The target is bacterial dihydrofolate reductase.

Target sequence: MKLILIAAVSKNGVIGKADALPWYIPEDLKHFKQMTTGKACLMGKRTFDSIMNRLKKPLPERESIVVSRQTDWQPPEGVKVFHSLEEALKYLEHHKEVMVIGGGQVYSQTIDKADKLILTEVHKEIDGDVLFPKFDKSLWNEVFREDHPEFSFVEYEKNEQ

Starting minibinder sequence: GKEKEKAKKEFEKKFAEFYEKFSRLMDFNEDELTEEEKEKAYKGFLELVEMIKYLMEKYGYTKEDLSHFTSDLPFYLSYLKRLLGLN

Folding the sequences together gives this model.
């Protein structure tokens, strides 16, 4: 199993803000769909709820894997719930690729296990309260970069020991 | 003044609503969308462009003042035209 984190991250590490979109980057919407379609997407309950609020259904053409400690929640048909990250990863162990799509707590819990980071690096400092986990770039190889005026699409792969 | 700021806040709310709807359109497969849905999205985008022109003309906002919203207008337009089969 290859574990891949995908996120849009501001210059100061912000990935979200409670009641507002921190930025409008429509090219990133397209990029996210292209990178995640056909794959299992691992996420926390808040991220899942945000998607349901926006779409009124789970992400199309993607397998939704939700981690929640809430034991009395019934997910929609076709959505898998696990009550710990360990249980979710065990279920996913035979998947070729697994996309971690948020939120901040799930990123923090998975980044040390990640094989690849697919980041949209937003060139602004943004006021926000949800942060992407800090990572030591010396442990990662930058394998792709596409620069735009206000953001860059960047991919990092974990260094071999 | 207050009228200028109120007009900008009204536009910002409409833009956020548009962006949320636009993000939904991008998550769907094209064959899941009716022609009516595609046309409504395009009309909504054009209304935002008119609001931008109004803010600039009436209240003197510059392109730089609104760059957070205006820098991607070509992307929205190109995507919506493609959905409708327009060139």

All structures and all gains or losses in binding are computational predictions, and none has been checked by experiment.

## Candidate 1

With Met26Val + Ser71Gln, predicted binding is improved, and this candidate becomes the current lead. In the binder's first helix, valine keeps methionine's packing against target Leu29 and Lys30 and its backbone hydrogen bond to Lys33, and now packs against Lys33 too. Gln71, in the third helix, grazes target Glu150, whereas serine had no stable partner. This comparison cannot separate the two contributions.

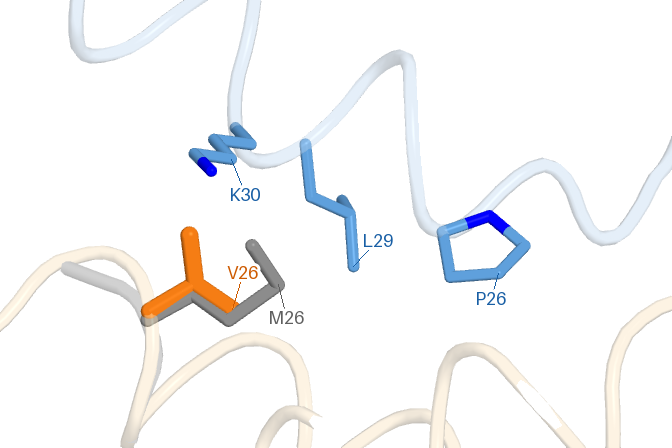
Met26Val beside target Pro26, Leu29 and Lys30, with the old side chain gray, the new one orange and target residues blue. The close-ups each come from a single predicted structure, whose polar contacts are dashed; only those that persist from model to model count as bonds in the text.

## Candidate 2

Val26Gln is expected to give a much weaker binder and is discarded. The complex can no longer be modelled reliably. A polar amide probably suits the nonpolar surface of target Leu29 and the neighbouring lysine stems poorly.

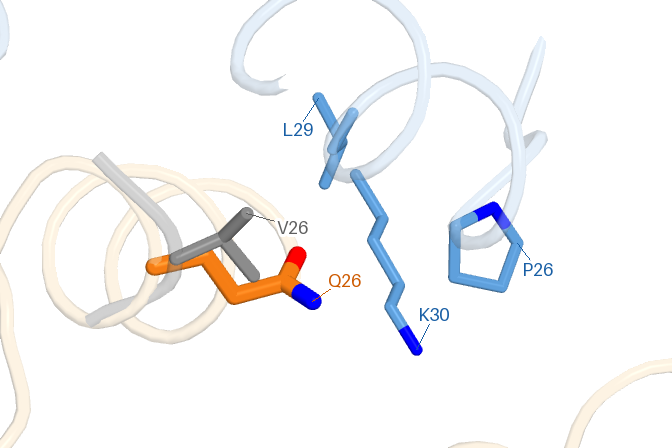
Val26Gln superimposed on the current lead's pose, with target Pro26, Leu29 and Lys30.

## Candidate 3

Lys13Glu leaves predicted binding essentially unchanged and is not retained. Neither residue at this first-helix position engages the target persistently, which may explain why charge reversal is tolerated.

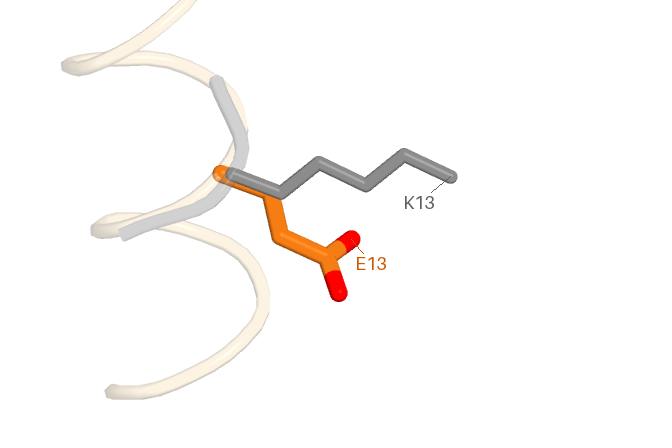
Lys13Glu, with no target residue near enough to draw.

## Candidate 4

The modelled interface improves greatly with Asp27Leu + Phe28Leu, which becomes the current lead. At the end of the first helix, Leu27 gives up aspartate's salt bridges to target Arg54 and Arg62, but touches Phe32 as well as Leu55. In the following loop, Leu28 preserves phenylalanine's contacts with target Lys33, Leu55 and Lys57 and adds Pro60. Nonpolar packing seems to outweigh the lost charge pairs, although neither mutation can be credited individually.

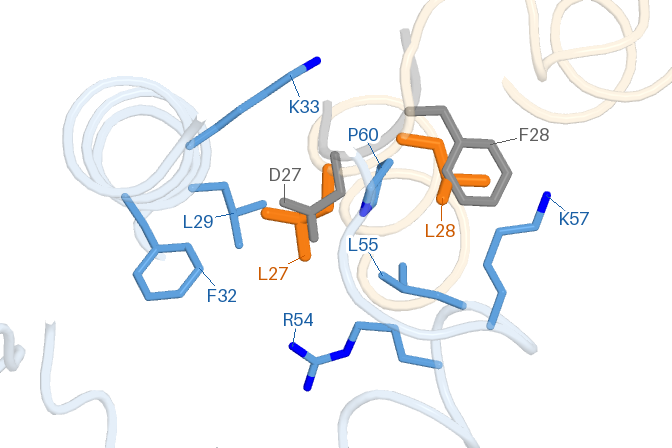
Asp27Leu + Phe28Leu among target Leu29, Phe32, Lys33, Arg54, Leu55, Lys57 and Pro60.

## Candidate 5

After Val26Ile, predicted binding is about the same, so valine stays. Isoleucine reproduces the packing against target Leu29 and Lys30 and the backbone bond to Lys33, while binder Phe22 loses contact with target Leu29. The extra carbon apparently offers no net advantage.

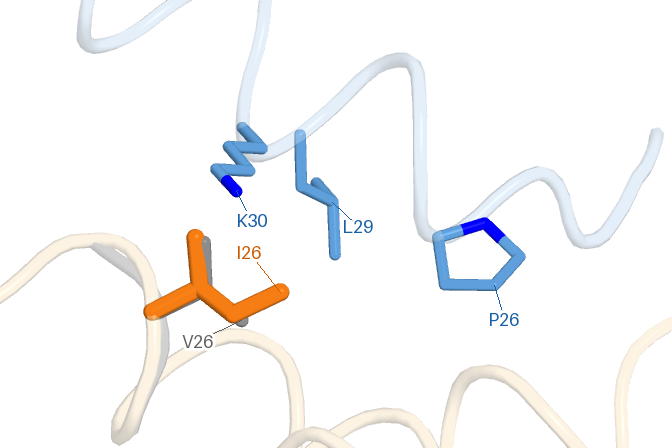
Val26Ile next to target Pro26, Leu29 and Lys30.

## Candidate 6

Asp72Ser + Tyr76Phe is expected to bind much like the current lead and is not adopted. Both third-helix positions still rest against target Pro26, but serine removes a negative charge near target Glu27. The mutations could each be neutral, or their effects could cancel.

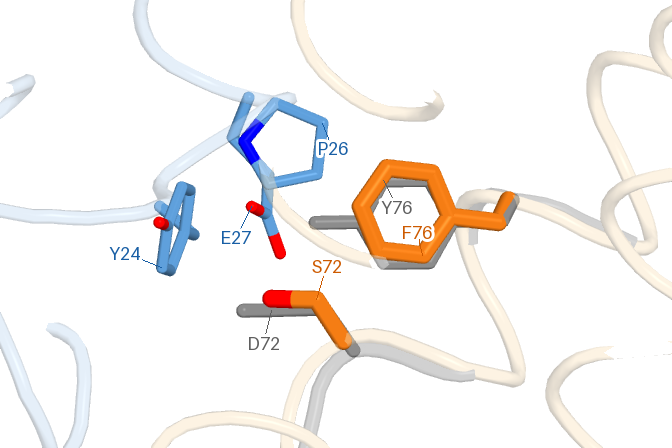
Asp72Ser + Tyr76Phe with target Tyr24, Pro26 and Glu27.

## Candidate 7

Tyr76Phe alone reduces predicted binding, and tyrosine is kept. Either ring contacts target Pro26, so the local packing does not explain the hydroxyl's value, although binder His68 loses contact with target Trp23. The result suggests that Asp72Ser offset a penalty in the preceding candidate.

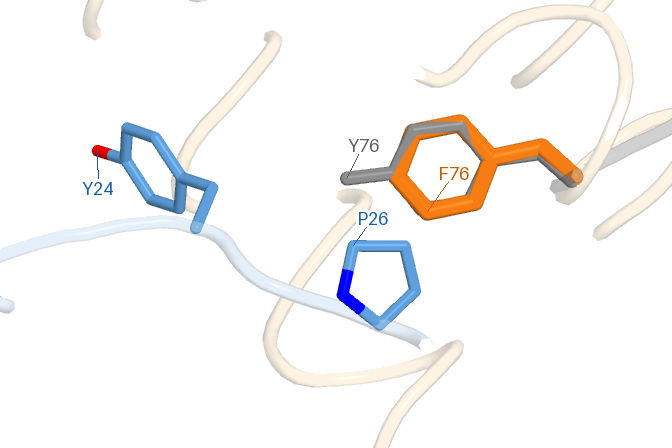
Tyr76Phe beside target Tyr24 and Pro26.

## Candidate 8

Asp72Gly is expected to make a stronger binder and becomes the current lead. Glycine surrenders most of the packing against target Pro26 but removes the carboxylate near Glu27. Hydrogen bonds appear from binder Ser67 to target Lys124 and from binder Gln71 to the backbone of target Tyr24, and binder Phe75 reaches target Lys30. Relief of charge repulsion is a plausible cause, consistent with the apparent benefit of serine here.

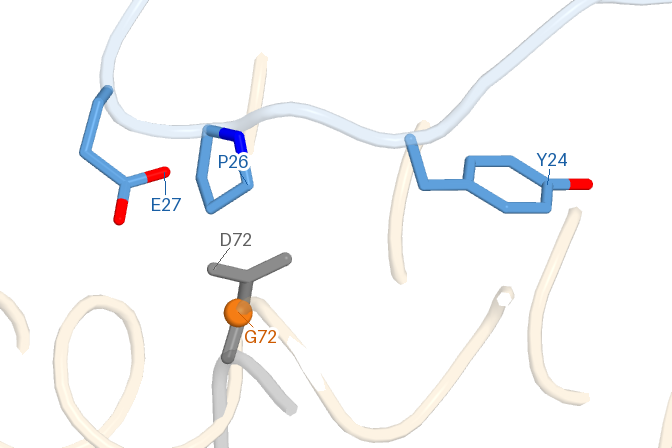
Asp72Gly near target Tyr24, Pro26 and Glu27.

## Candidate 9

With Arg24Tyr + Glu32Gln, the modelled interface deteriorates, and the current lead stands. In the first helix, tyrosine still lies against target Leu55 but lacks arginine's hydrogen bond to its backbone. In the binder loop, Gln32 exchanges a salt bridge to target Lys57 for glancing contact with Lys57 and Pro60. Either lost polar interaction could be responsible.

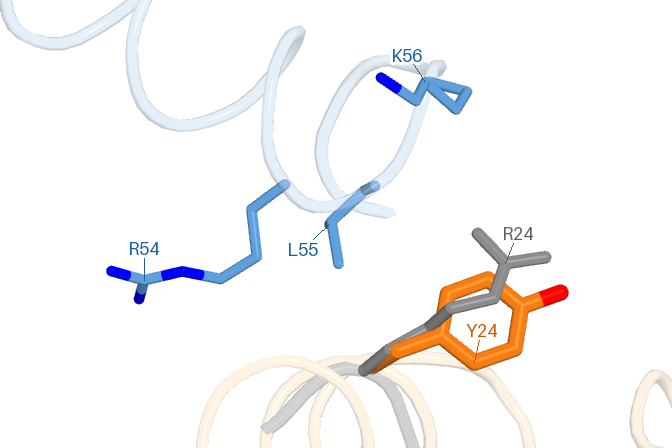
Arg24Tyr with target Arg54, Leu55 and Lys56.

## Candidate 10

Predicted binding is reduced by Tyr19Met, which is set aside. From the first helix, tyrosine spans target Leu21, Tyr24, Pro26 and Leu29, whereas methionine reaches only Tyr24. A broad aromatic ring appears to cover this hydrophobic patch better than a narrow, flexible chain.

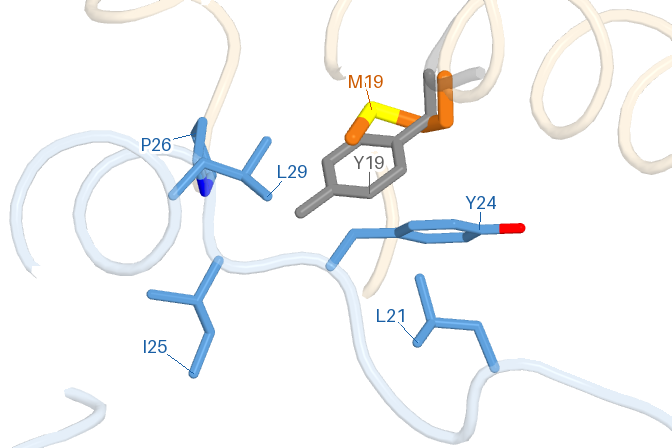
Tyr19Met against target Leu21, Tyr24, Ile25, Pro26 and Leu29.

## Candidate 11

Gln71His makes no appreciable difference to predicted binding and is not carried forward. Like glutamine, histidine hydrogen-bonds to the backbone of target Tyr24 and meets Glu150. Its added contact with target Ile25 seems to contribute little.

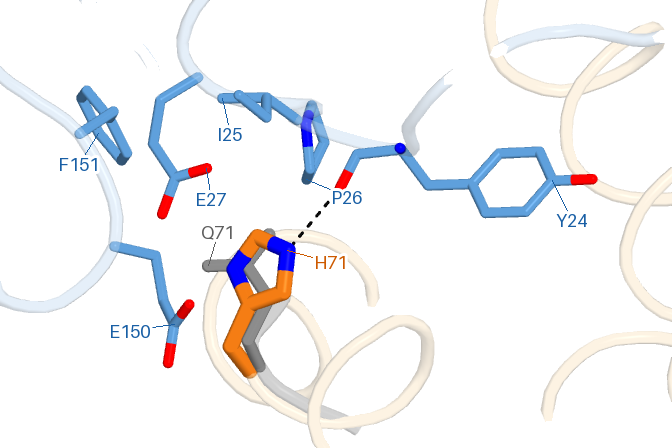
Gln71His with target Tyr24, Ile25, Pro26, Glu27, Glu150 and Phe151.

## Candidate 12

The reversion Gln71Ser leaves predicted binding about level, and glutamine remains. Serine loses the bond to target Tyr24 and only brushes Glu150, while the bond from binder Ser67 to target Lys124 also disappears. These interactions therefore look dispensable. Met26Val may thus account for the first candidate's gain, although the surrounding sequence has since changed.

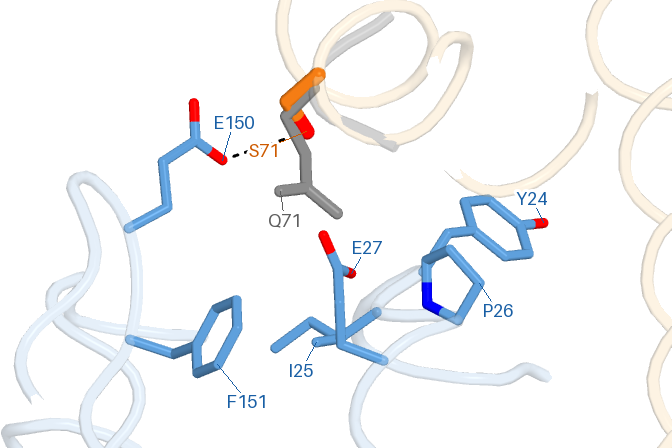
Gln71Ser with target Tyr24, Ile25, Pro26, Glu27, Glu150 and Phe151.

## Candidate 13

Arg24Lys + Asn29Ile is expected to be a weaker binder and is rejected. Lysine conserves the charge and the packing against target Leu55, but not the hydrogen bond to its backbone. In the binder loop, Ile29 adds target Pro60 to asparagine's contact with Glu61. The same bond was lost with Arg24Tyr, which implicates arginine, but neither replacement was tested alone.

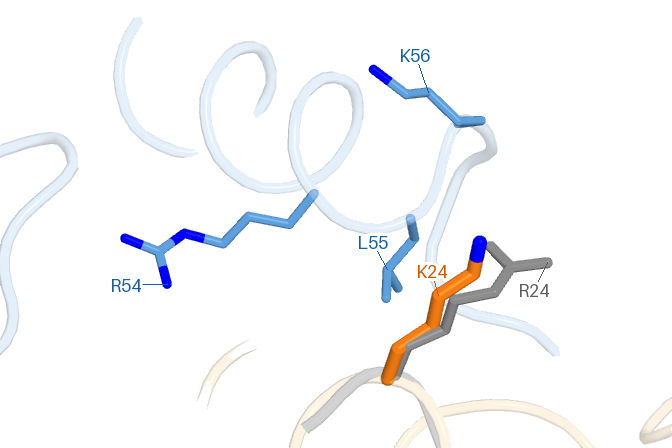
Arg24Lys beside target Arg54, Leu55 and Lys56.

## Candidate 14

Glu20Asp + Asn29Tyr reduces predicted binding, leaving the current lead in place. Asp20, in the first helix, maintains glutamate's salt bridge to target Arg54. Binder Tyr29 keeps contact with target Glu61, extends to Lys33 and Pro60, and hydrogen-bonds to Thr37. These added contacts do not explain the decline, which could come from either mutation.

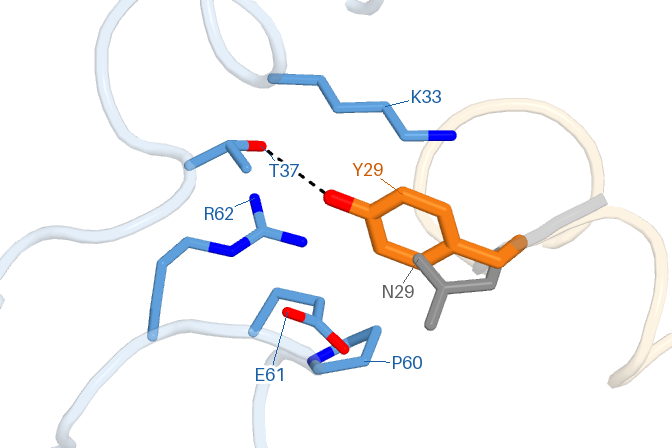
Asn29Tyr among target Lys33, Thr37, Pro60, Glu61 and Arg62.

## Candidate 15

The modelled interface holds steady with Glu32Gln + Phe69Tyr, and neither mutation is kept. Gln32 trades the salt bridge to target Lys57 for packing against Pro60, while third-helix Tyr69 meets target Tyr24 as phenylalanine did. The salt bridge appears expendable, making Arg24Tyr the likelier cause of the loss in candidate 9.

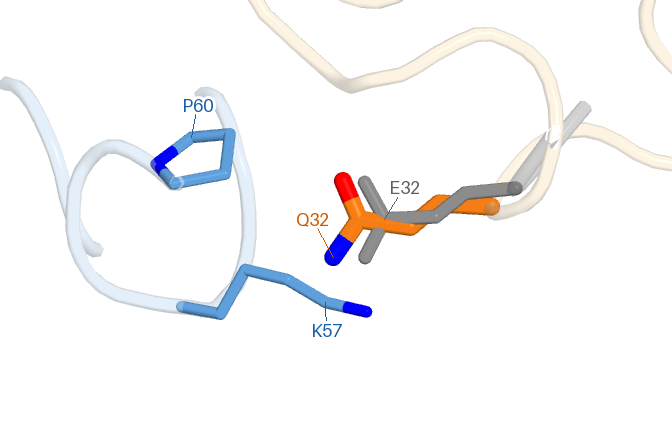
Glu32Gln near target Lys57 and Pro60.

## Candidate 16

Predicted binding is sharply reduced with Tyr19Glu + Phe75Arg, and the pair is dropped. No dependable bound arrangement emerges. In the current lead, Tyr19 covers the hydrophobic patch around target Tyr24, and third-helix Phe75 lies against target Pro26, Glu27 and Lys30. Replacing both rings with charged groups probably sacrifices packing and makes burial costly, though their separate effects are unknown.

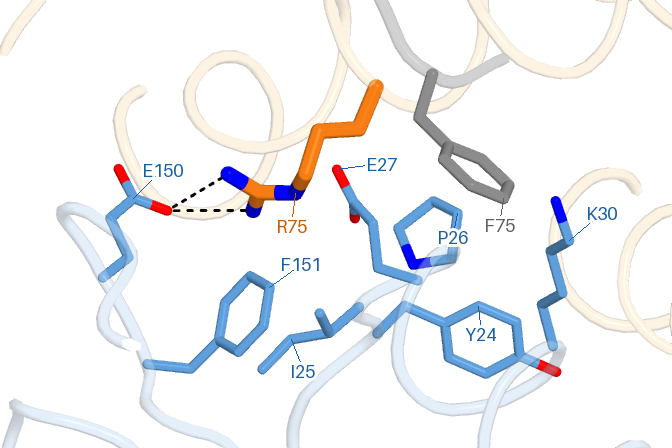
Phe75Arg with target Tyr24, Ile25, Pro26, Glu27, Lys30, Glu150 and Phe151.

## Candidate 17

Val26Tyr is expected to bind comparably to the current lead and does not replace it. Tyrosine retains the contact with target Leu29 and the backbone bond to Lys33, and adds packing against Lys30 and Lys33. Losses elsewhere, including binder Leu28's backbone bond to target Lys33, may offset this gain.

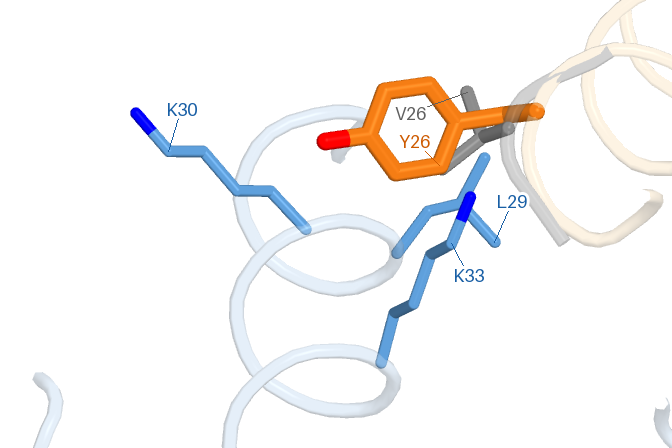
Val26Tyr beside target Leu29, Lys30 and Lys33.

## The final design

Candidate 8 is the best overall. It carries Met26Val + Asp27Leu + Phe28Leu + Ser71Gln + Asp72Gly and is expected to be a much stronger binder than the starting design.

Final sequence: GKEKEKAKKEFEKKFAEFYEKFSRLVLLNEDELTEEEKEKAYKGFLELVEMIKYLMEKYGYTKEDLSHFTQGLPFYLSYLKRLLGLN

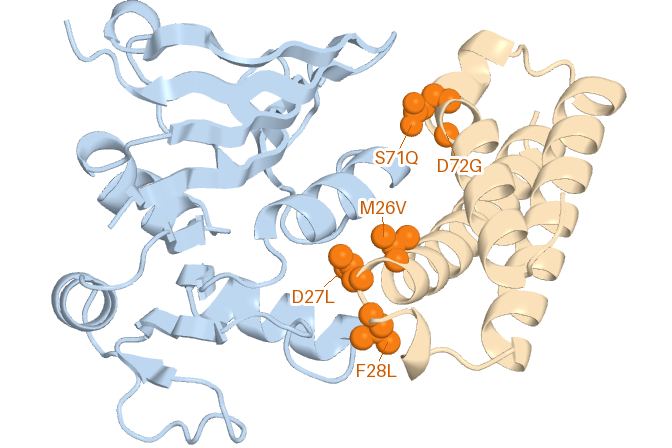
The final complex, with the target pale blue, the binder pale orange and side chains that differ from the start as orange spheres.

The predictions favor aromatic coverage of the target surface formed by Leu21, Tyr24, Pro26 and Leu29. Binder Tyr19 is central, supported by Phe15, Phe22, Phe69, Phe75 and Tyr76. Methionine at 19 and phenylalanine at 76 are disfavored, and introducing charges at both 19 and 75 is strongly so. Binder position 26 accepts valine, isoleucine or tyrosine, all with substantial nonpolar surface, but not glutamine.

Around target Leu55, the predictions favor the binder's leucine pair at 27 and 28, and probably arginine at 24 for its bond to the target backbone. Binder Glu20 and Asn29 are safest retained, although the evidence comes only from paired mutations. Binder position 72 is best small and uncharged, avoiding an acid beside target Glu27, while positions 13 and 71 tolerate the substitutions tried.